Side-chain edits in a minibinder against a DUF883 protein

The target was a DUF883 domain-containing protein from Thalassospira.

Target sequence: MSNLDKLIEQSKKAYVEIATAYDEADINQKMVLSDSVQKAQSTLVALQTANLAQSVTVTDADLAEMSRLRAKINNAAELQSAITGIIGLISKFLV

Starting binder sequence: NLSKEEIEKFLNYLIKVSLEFIFNLLKVLFGEKGEEIYENEIKKYYGELYIKFSKLIEKAIKEGGKKEYIEAYLEALDTAVEIVKEIKKKQ

Structure prediction before any mutation:
Amino acid sequence: MSNLDKLIEQSKKAYVEIATAYDEADINQKMVLSDSVQKAQSTLVALQTANLAQSVTVTDADLAEMSRLRAKINNAAELQSAITGIIGLISKFLV
Amino acid sequence: NLSKEEIEKFLNYLIKVSLEFIFNLLKVLFGEKGEEIYENEIKKYYGELYIKFSKLIEKAIKEGGKKEYIEAYLEALDTAVEIVKEIKKKQ
């Protein structure tokens, strides 16, 4: 399994965690997070597209950073930062 | 506790997610030829999508969590990728 395949699997798990946390958030926080959650969804779709269309090199450090960002999703105070970080990490591979 | 109408709506949604992603992926891979490839190949997969997503929804209803609905969406995306890979091999 390539590191890109591993990143896609980690990104899918991250999205489940993000969407679950969003669903549990109160209305004020939902309003703040809504755009970021939608961006996370579209970014995941773009990563799967990139996997089919072109070669992308994903390092072990990239996978470790995804794991670090995912750990923040469980903390409501860090949720928006975690979502933005995950989008940013994945976006490095979208050209 | 979804009604029959809600189940059918979600099933149609998952099929649409897969079909739209397949179309977009074929356009990315083959450019304008991707539309012709989609029209020529996609009908073969309608039954598979219907059966697969009906089973996913049945599982999600029985297990009762929003997590399972989110995972069904991701499975619709994965299914689209798998189908495009099959179509690409035939080209």

All structures and effects described here were computed, not measured by experiment.

1. The first mutant carried F21K, in binder helix 1; predicted binding was greatly diminished relative to the starting design, which served as the reference until a mutant bettered it. F21 had rested against target V45 and Q48, whereas the lysine mutant could not be placed reliably on the target. A flexible, charged side chain was probably a poor substitute for an aromatic ring beside the nonpolar valine. The edit was discarded.

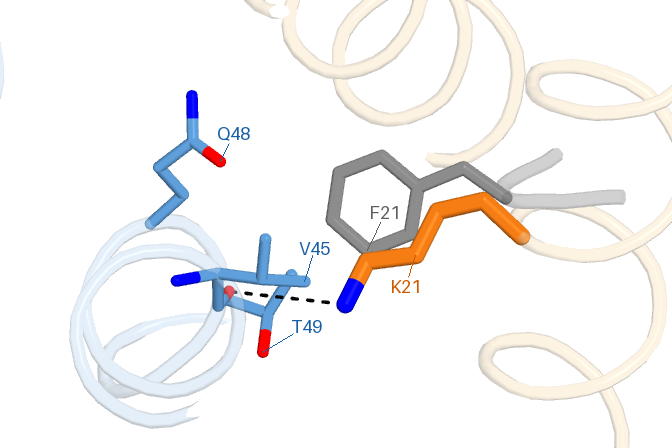
F21K beside target V45, Q48 and T49, with the old side chain in gray, the new one in orange and target residues in blue. Only one of the repeated predictions is pictured each time, with dashes for its possible hydrogen bonds; the description keeps to bonds found in a majority of the models.

2. Following L77Y, in binder helix 3, predicted affinity decreased sharply. L77 had packed against target V45, and the mutant gave no dependable model of the complex. The larger, stiffer tyrosine may not have fitted the space between the helices. Leucine was retained.

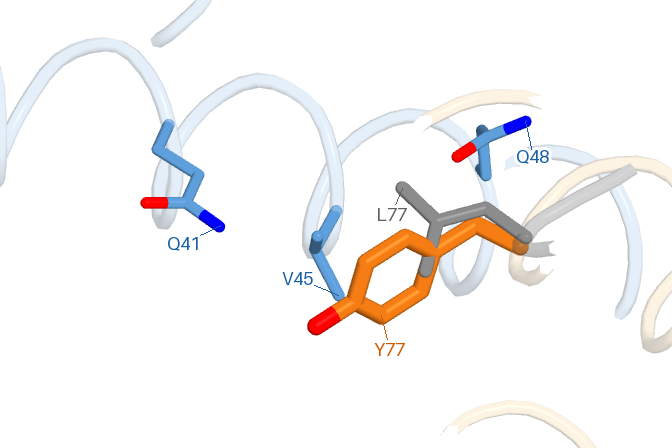
L77Y with target Q41, V45 and Q48.

3. The binder with Y73E, in helix 3, was a far weaker predicted hit than the reference. Y73 had lain against target Y15 and Q41 and formed a hydrogen bond to Q41. With glutamate, the binding arrangement became uncertain. Glutamate can accept hydrogen bonds, but it brings a charge and lacks the broad ring that probably supported this packing. Tyrosine stayed.

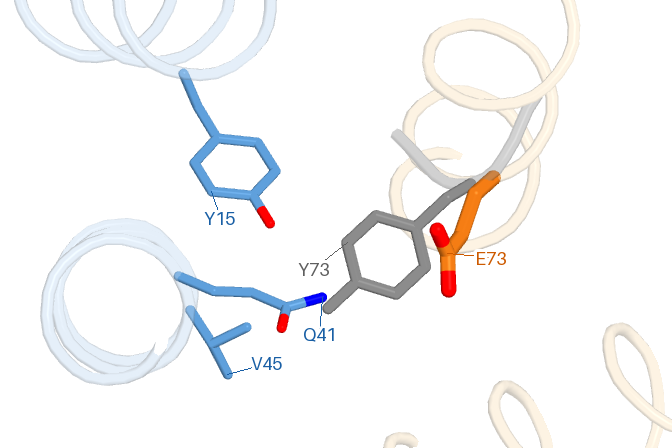
Y73E near target Y15, Q41 and V45.

4. Introduced into helix 3 of the reference, V81I produced a gain in predicted binding. V81 had touched target L52; I81 instead met target Q48, while binder V84 came into contact with L52. Isoleucine keeps the branching of valine and adds a carbon, which may have let it reach the aliphatic part of the glutamine while a neighbour covered the leucine. This mutant became the reference.

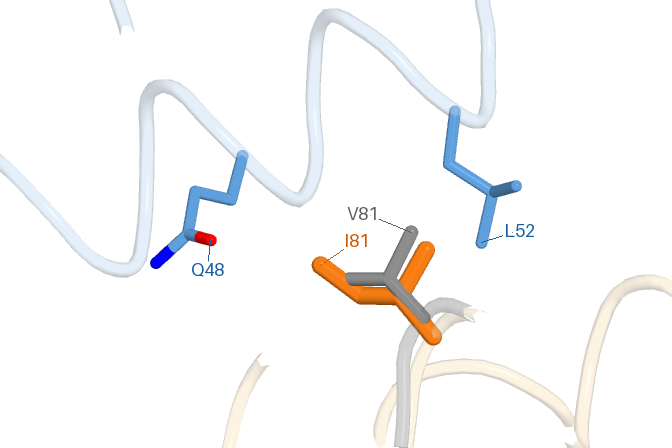
V81I alongside target Q48 and L52.

5. The next mutant carried F21Y; predicted binding was enhanced. The ring kept its contact with target V45, and the added hydroxyl formed hydrogen bonds to the backbone of target V45 and T49 and to the T49 side chain. Tyrosine thus appeared to suit a site where nonpolar surface lay directly beside polar groups. The edit joined V81I in the reference.

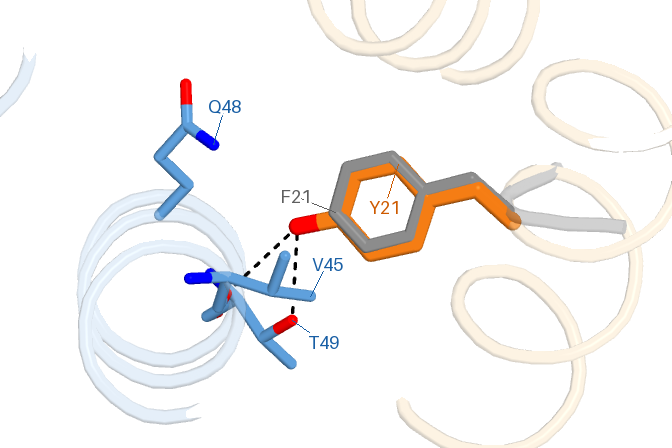
F21Y with target V45, Q48 and T49.

6. Following E63K, in binder helix 2, predicted affinity was roughly maintained. Neither glutamate nor lysine made a lasting contact with the target, which probably explained why even a reversal of charge mattered so little. The reference was unchanged.

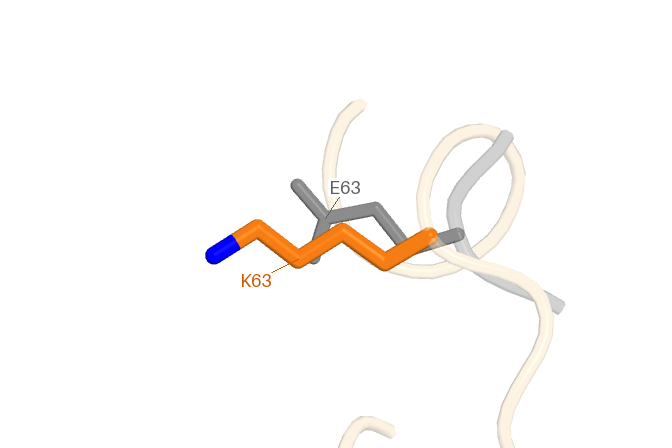
E63K, with no target residue near enough to be drawn.

7. The binder with S18A, in helix 1, was predicted to be a hit comparable to the reference. Neither small side chain engaged the target consistently, so the serine hydroxyl appeared dispensable to the interface. The edit was not adopted.

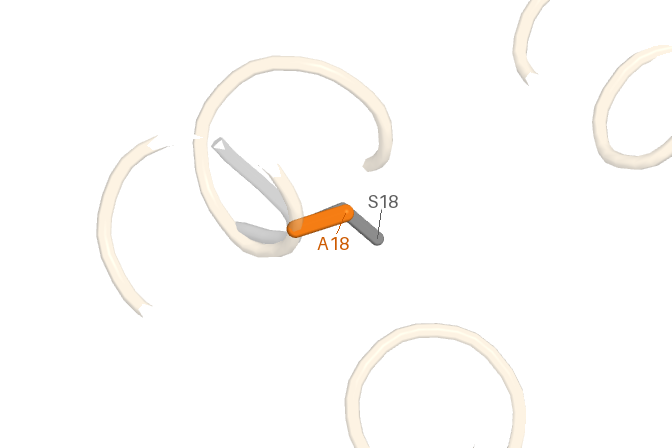
S18A, with no target residue within drawing range.

8. Introduced together into helix 3 of the reference, Y73F and D78N produced a large loss in predicted binding. Y73 had contacted target Y15 and hydrogen-bonded to target Q41, and D78 had formed a salt bridge with target K12. The edits removed the hydroxyl and the negative charge, and no convincing complex emerged. Either loss, or both, could have been responsible. Neither edit was kept.

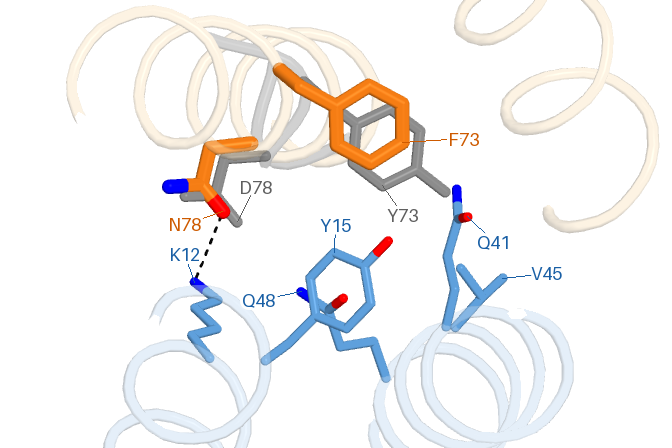
Y73F and D78N among target K12, Y15, Q41, V45 and Q48.

9. Another mutant combined Y21W and V28T in helix 1; predicted binding was greatly diminished. Its position on the target could not be established. Tryptophan was bulkier than Y21 and lacked the hydroxyl that had bonded to target V45 and T49, while threonine put a polar group where V28 had packed against T49. The two effects could not be separated, and both edits were dropped.

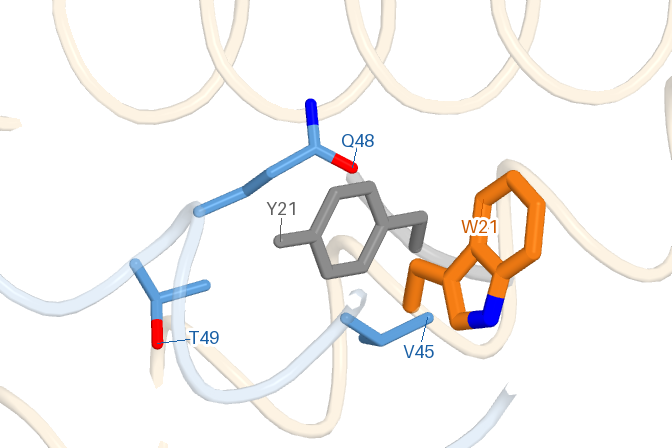
Y21W beside target V45, Q48 and T49.

10. Following L29W, in binder helix 1, predicted affinity decreased steeply. L29 had rested on target L52. Tryptophan kept that contact and added a hydrogen bond to the L52 backbone, and binder I81 also reached L52. These contacts did not explain the loss, although accommodating the large ring may have carried a cost. Leucine was retained.

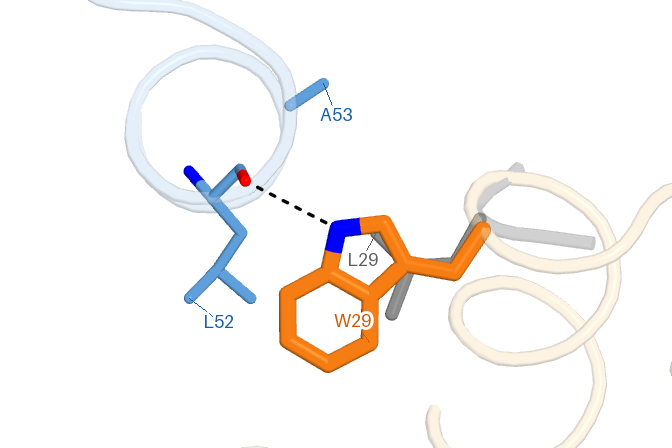
L29W with target L52 and A53.

11. The binder with E63K and I70V was a stronger predicted hit than the reference. K63 again made no persistent target contact, and V70, in helix 3, met target Y15, V16 and A19 just as isoleucine had. Binder K66 lost its salt bridge to target D23. Because E63K alone had been neutral in the same background, I70V was the likelier cause, though it was not tested alone. The contacts did not account for the gain; perhaps the smaller side chain seated more comfortably. Both edits entered the reference.

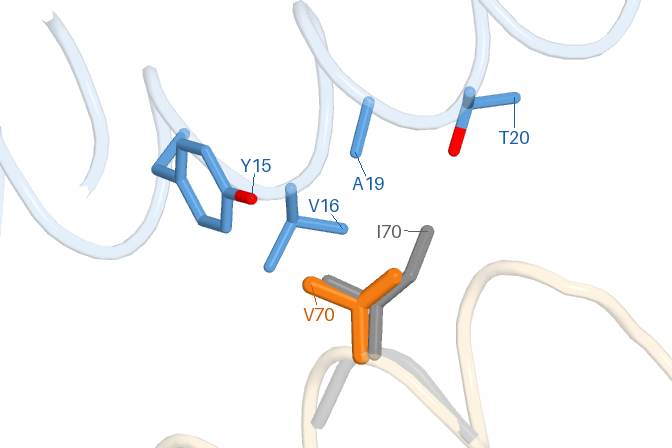
I70V near target Y15, V16, A19 and T20.

12. Introduced into the new reference, L77M produced a loss in predicted binding. L77 had only grazed target V45 and Q48, and methionine held no stable contact with the target. A hydrogen bond gained between binder D78 and target Q48 did not make up the difference. The branched shape of leucine may have supported the local packing more than its light contacts suggested. The edit was discarded.

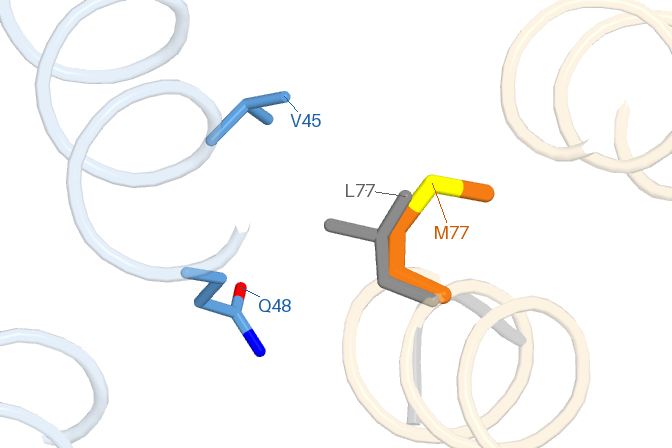
L77M alongside target V45 and Q48.

13. The next mutant carried I81L; predicted binding was diminished. Leucine preserved the contact with target Q48 and also reached target L52, so lost contacts could not explain the result. Since the two residues are isomers, the position of the branch probably mattered more than size or hydrophobicity. Isoleucine stayed.

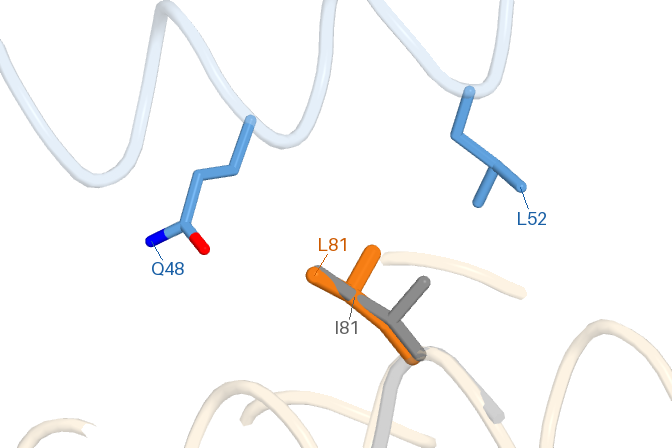
I81L with target Q48 and L52.

14. Following the reversion Y21F, predicted affinity decreased. Phenylalanine still lay against target V45, but the hydrogen bonds to target V45 and T49 disappeared. The residues differ only by a hydroxyl, so this comparison supported the value of that group in a second background. Tyrosine was retained.

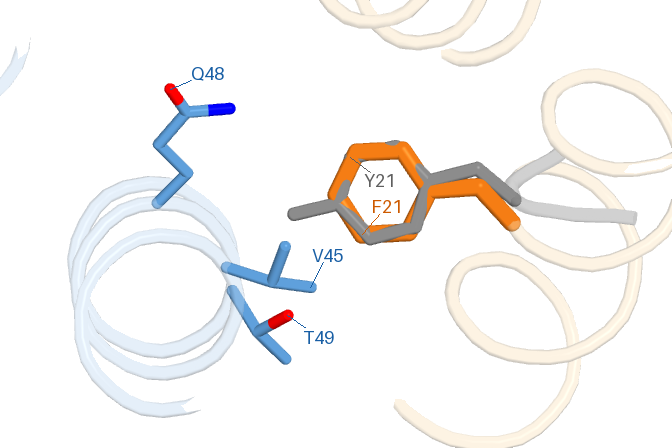
Y21F near target V45, Q48 and T49.

15. The binder with Y21R was a far weaker predicted hit than the reference. Arginine still touched target V45 and hydrogen-bonded to its backbone and to the side chain of target T49. The bond to the T49 backbone was lost, while binder D78 gained a hydrogen bond to target Q48. Such modest changes hardly explained so large a fall. Taken with F21K, the result suggested that the site preferred a neutral ring to a flexible, positive side chain. The edit was dropped.

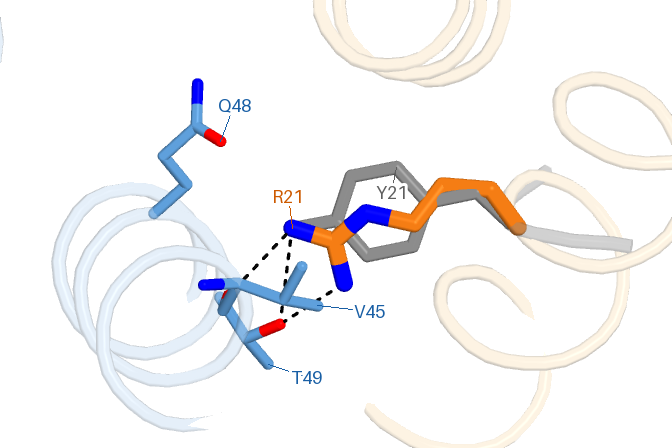
Y21R beside target V45, Q48 and T49.

16. Introduced together into the reference, L25Q and I81N produced a large loss in predicted binding. L25, in helix 1, had covered target T49 and L52, and I81 had lain against target Q48. With amides at both positions, the model settled on no reliable complex. Loss of hydrophobic packing was a plausible cause, but the share of each edit was unknown. Neither was kept.

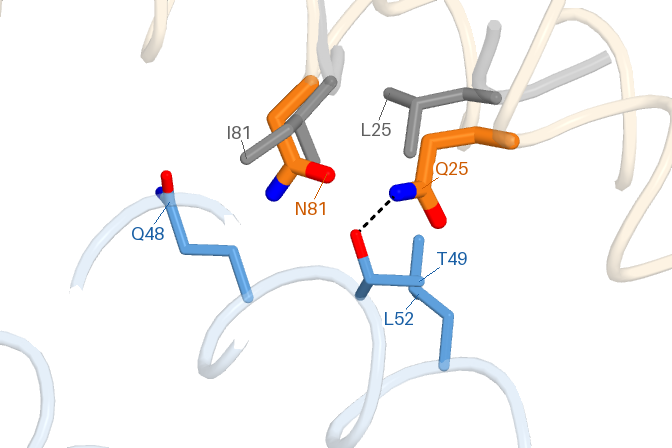
L25Q and I81N with target Q48, T49 and L52.

17. Another mutant carried K66H, in helix 3; predicted binding was essentially preserved. Histidine rested against target D23 much as lysine had. The reference already lacked the salt bridge there, so a full positive charge probably contributed little. The reference was unchanged.

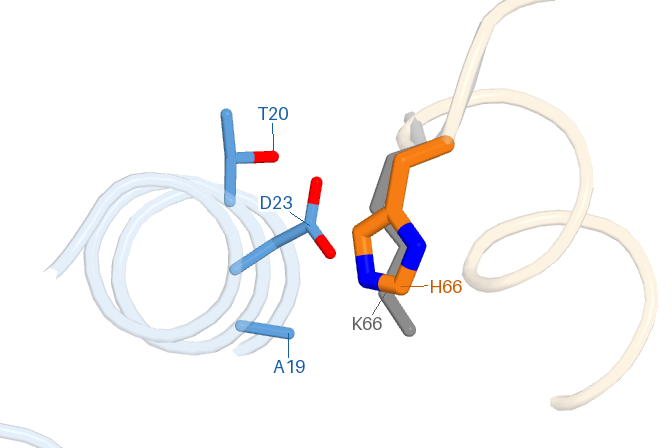
K66H near target A19, T20 and D23.

18. Following L77V and V84R, both in helix 3, predicted affinity decreased sharply. L77 had brushed target V45 and Q48, and V84 had only skimmed target L52, yet the mutant could not be positioned with any certainty. The shorter valine may have left a gap, or arginine may have brought unwelcome bulk and charge beside L52; the pairing left this unresolved. Both edits were discarded.

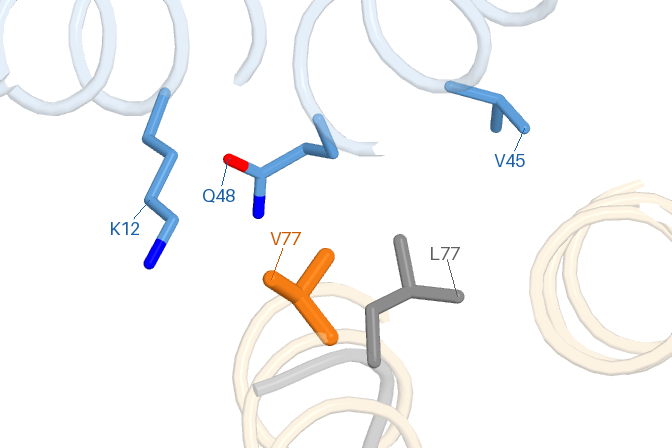
L77V with target K12, V45 and Q48.

19. The binder with L74Y, in helix 3, was a far weaker predicted hit than the reference. L74 had packed against target K12, the lysine that also paired with binder D78. The mutant yielded no trustworthy bound structure, possibly because the larger ring crowded this part of the interface. Leucine was retained.

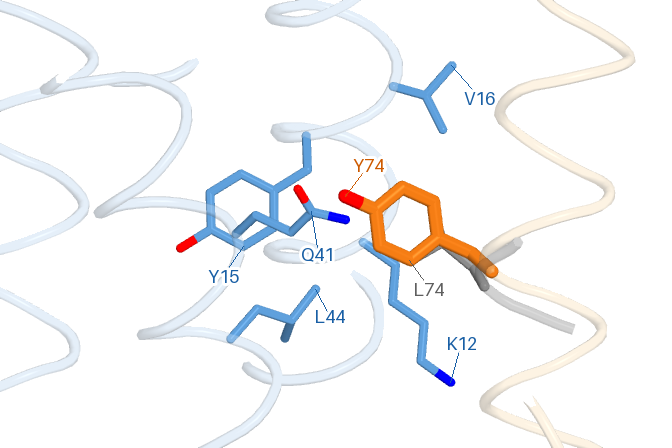
L74Y among target K12, Y15, V16, Q41 and L44.

The best design overall was mutant 11, which carried F21Y, E63K, I70V and V81I. It was predicted to bind far better than the starting design, and its interface was modelled with confidence.

Final binder sequence: NLSKEEIEKFLNYLIKVSLEYIFNLLKVLFGEKGEEIYENEIKKYYGELYIKFSKLIEKAIKKGGKKEYVEAYLEALDTAIEIVKEIKKKQ

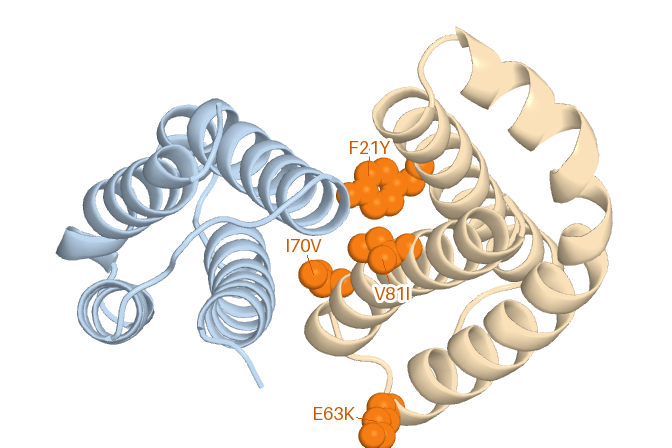
The whole final complex, with the target in pale blue, the binder in pale orange and the side chains changed from the start as orange spheres.

The predictions favored a binder that laid helices 1 and 3 across the target's helical surface. On helix 1, position 21 did best with tyrosine, whose ring covered target V45 while its hydroxyl bonded to V45 and T49. Aliphatic binder residues L25, V28 and L29 covered the adjoining target T49 and L52, and binder K85 reached L52 from helix 3.

On helix 3, the predictions favored branched aliphatic side chains of particular shapes: isoleucine at 81 against target Q48, leucine at 77 near target V45, leucine at 74 against target K12, and probably valine at 70 against target Y15, V16 and A19. The best design also kept binder Y73 bonded to target Q41 and binder D78 paired with target K12, although the hydroxyl and the charge were not assessed separately. Binder K67 lay against target V16, and position 66, beside target D23, accepted lysine or histidine.

The predictions disfavored positive residues at binder position 21, glutamate at 73, and large aromatic rings at 29, 74 or 77. Polar replacements at 25, 28, 81 and 84 were also suspect, though tested only in double mutants. Additional contacts did not by themselves improve predicted binding; the better designs came from small adjustments at the interface that preserved its nonpolar packing.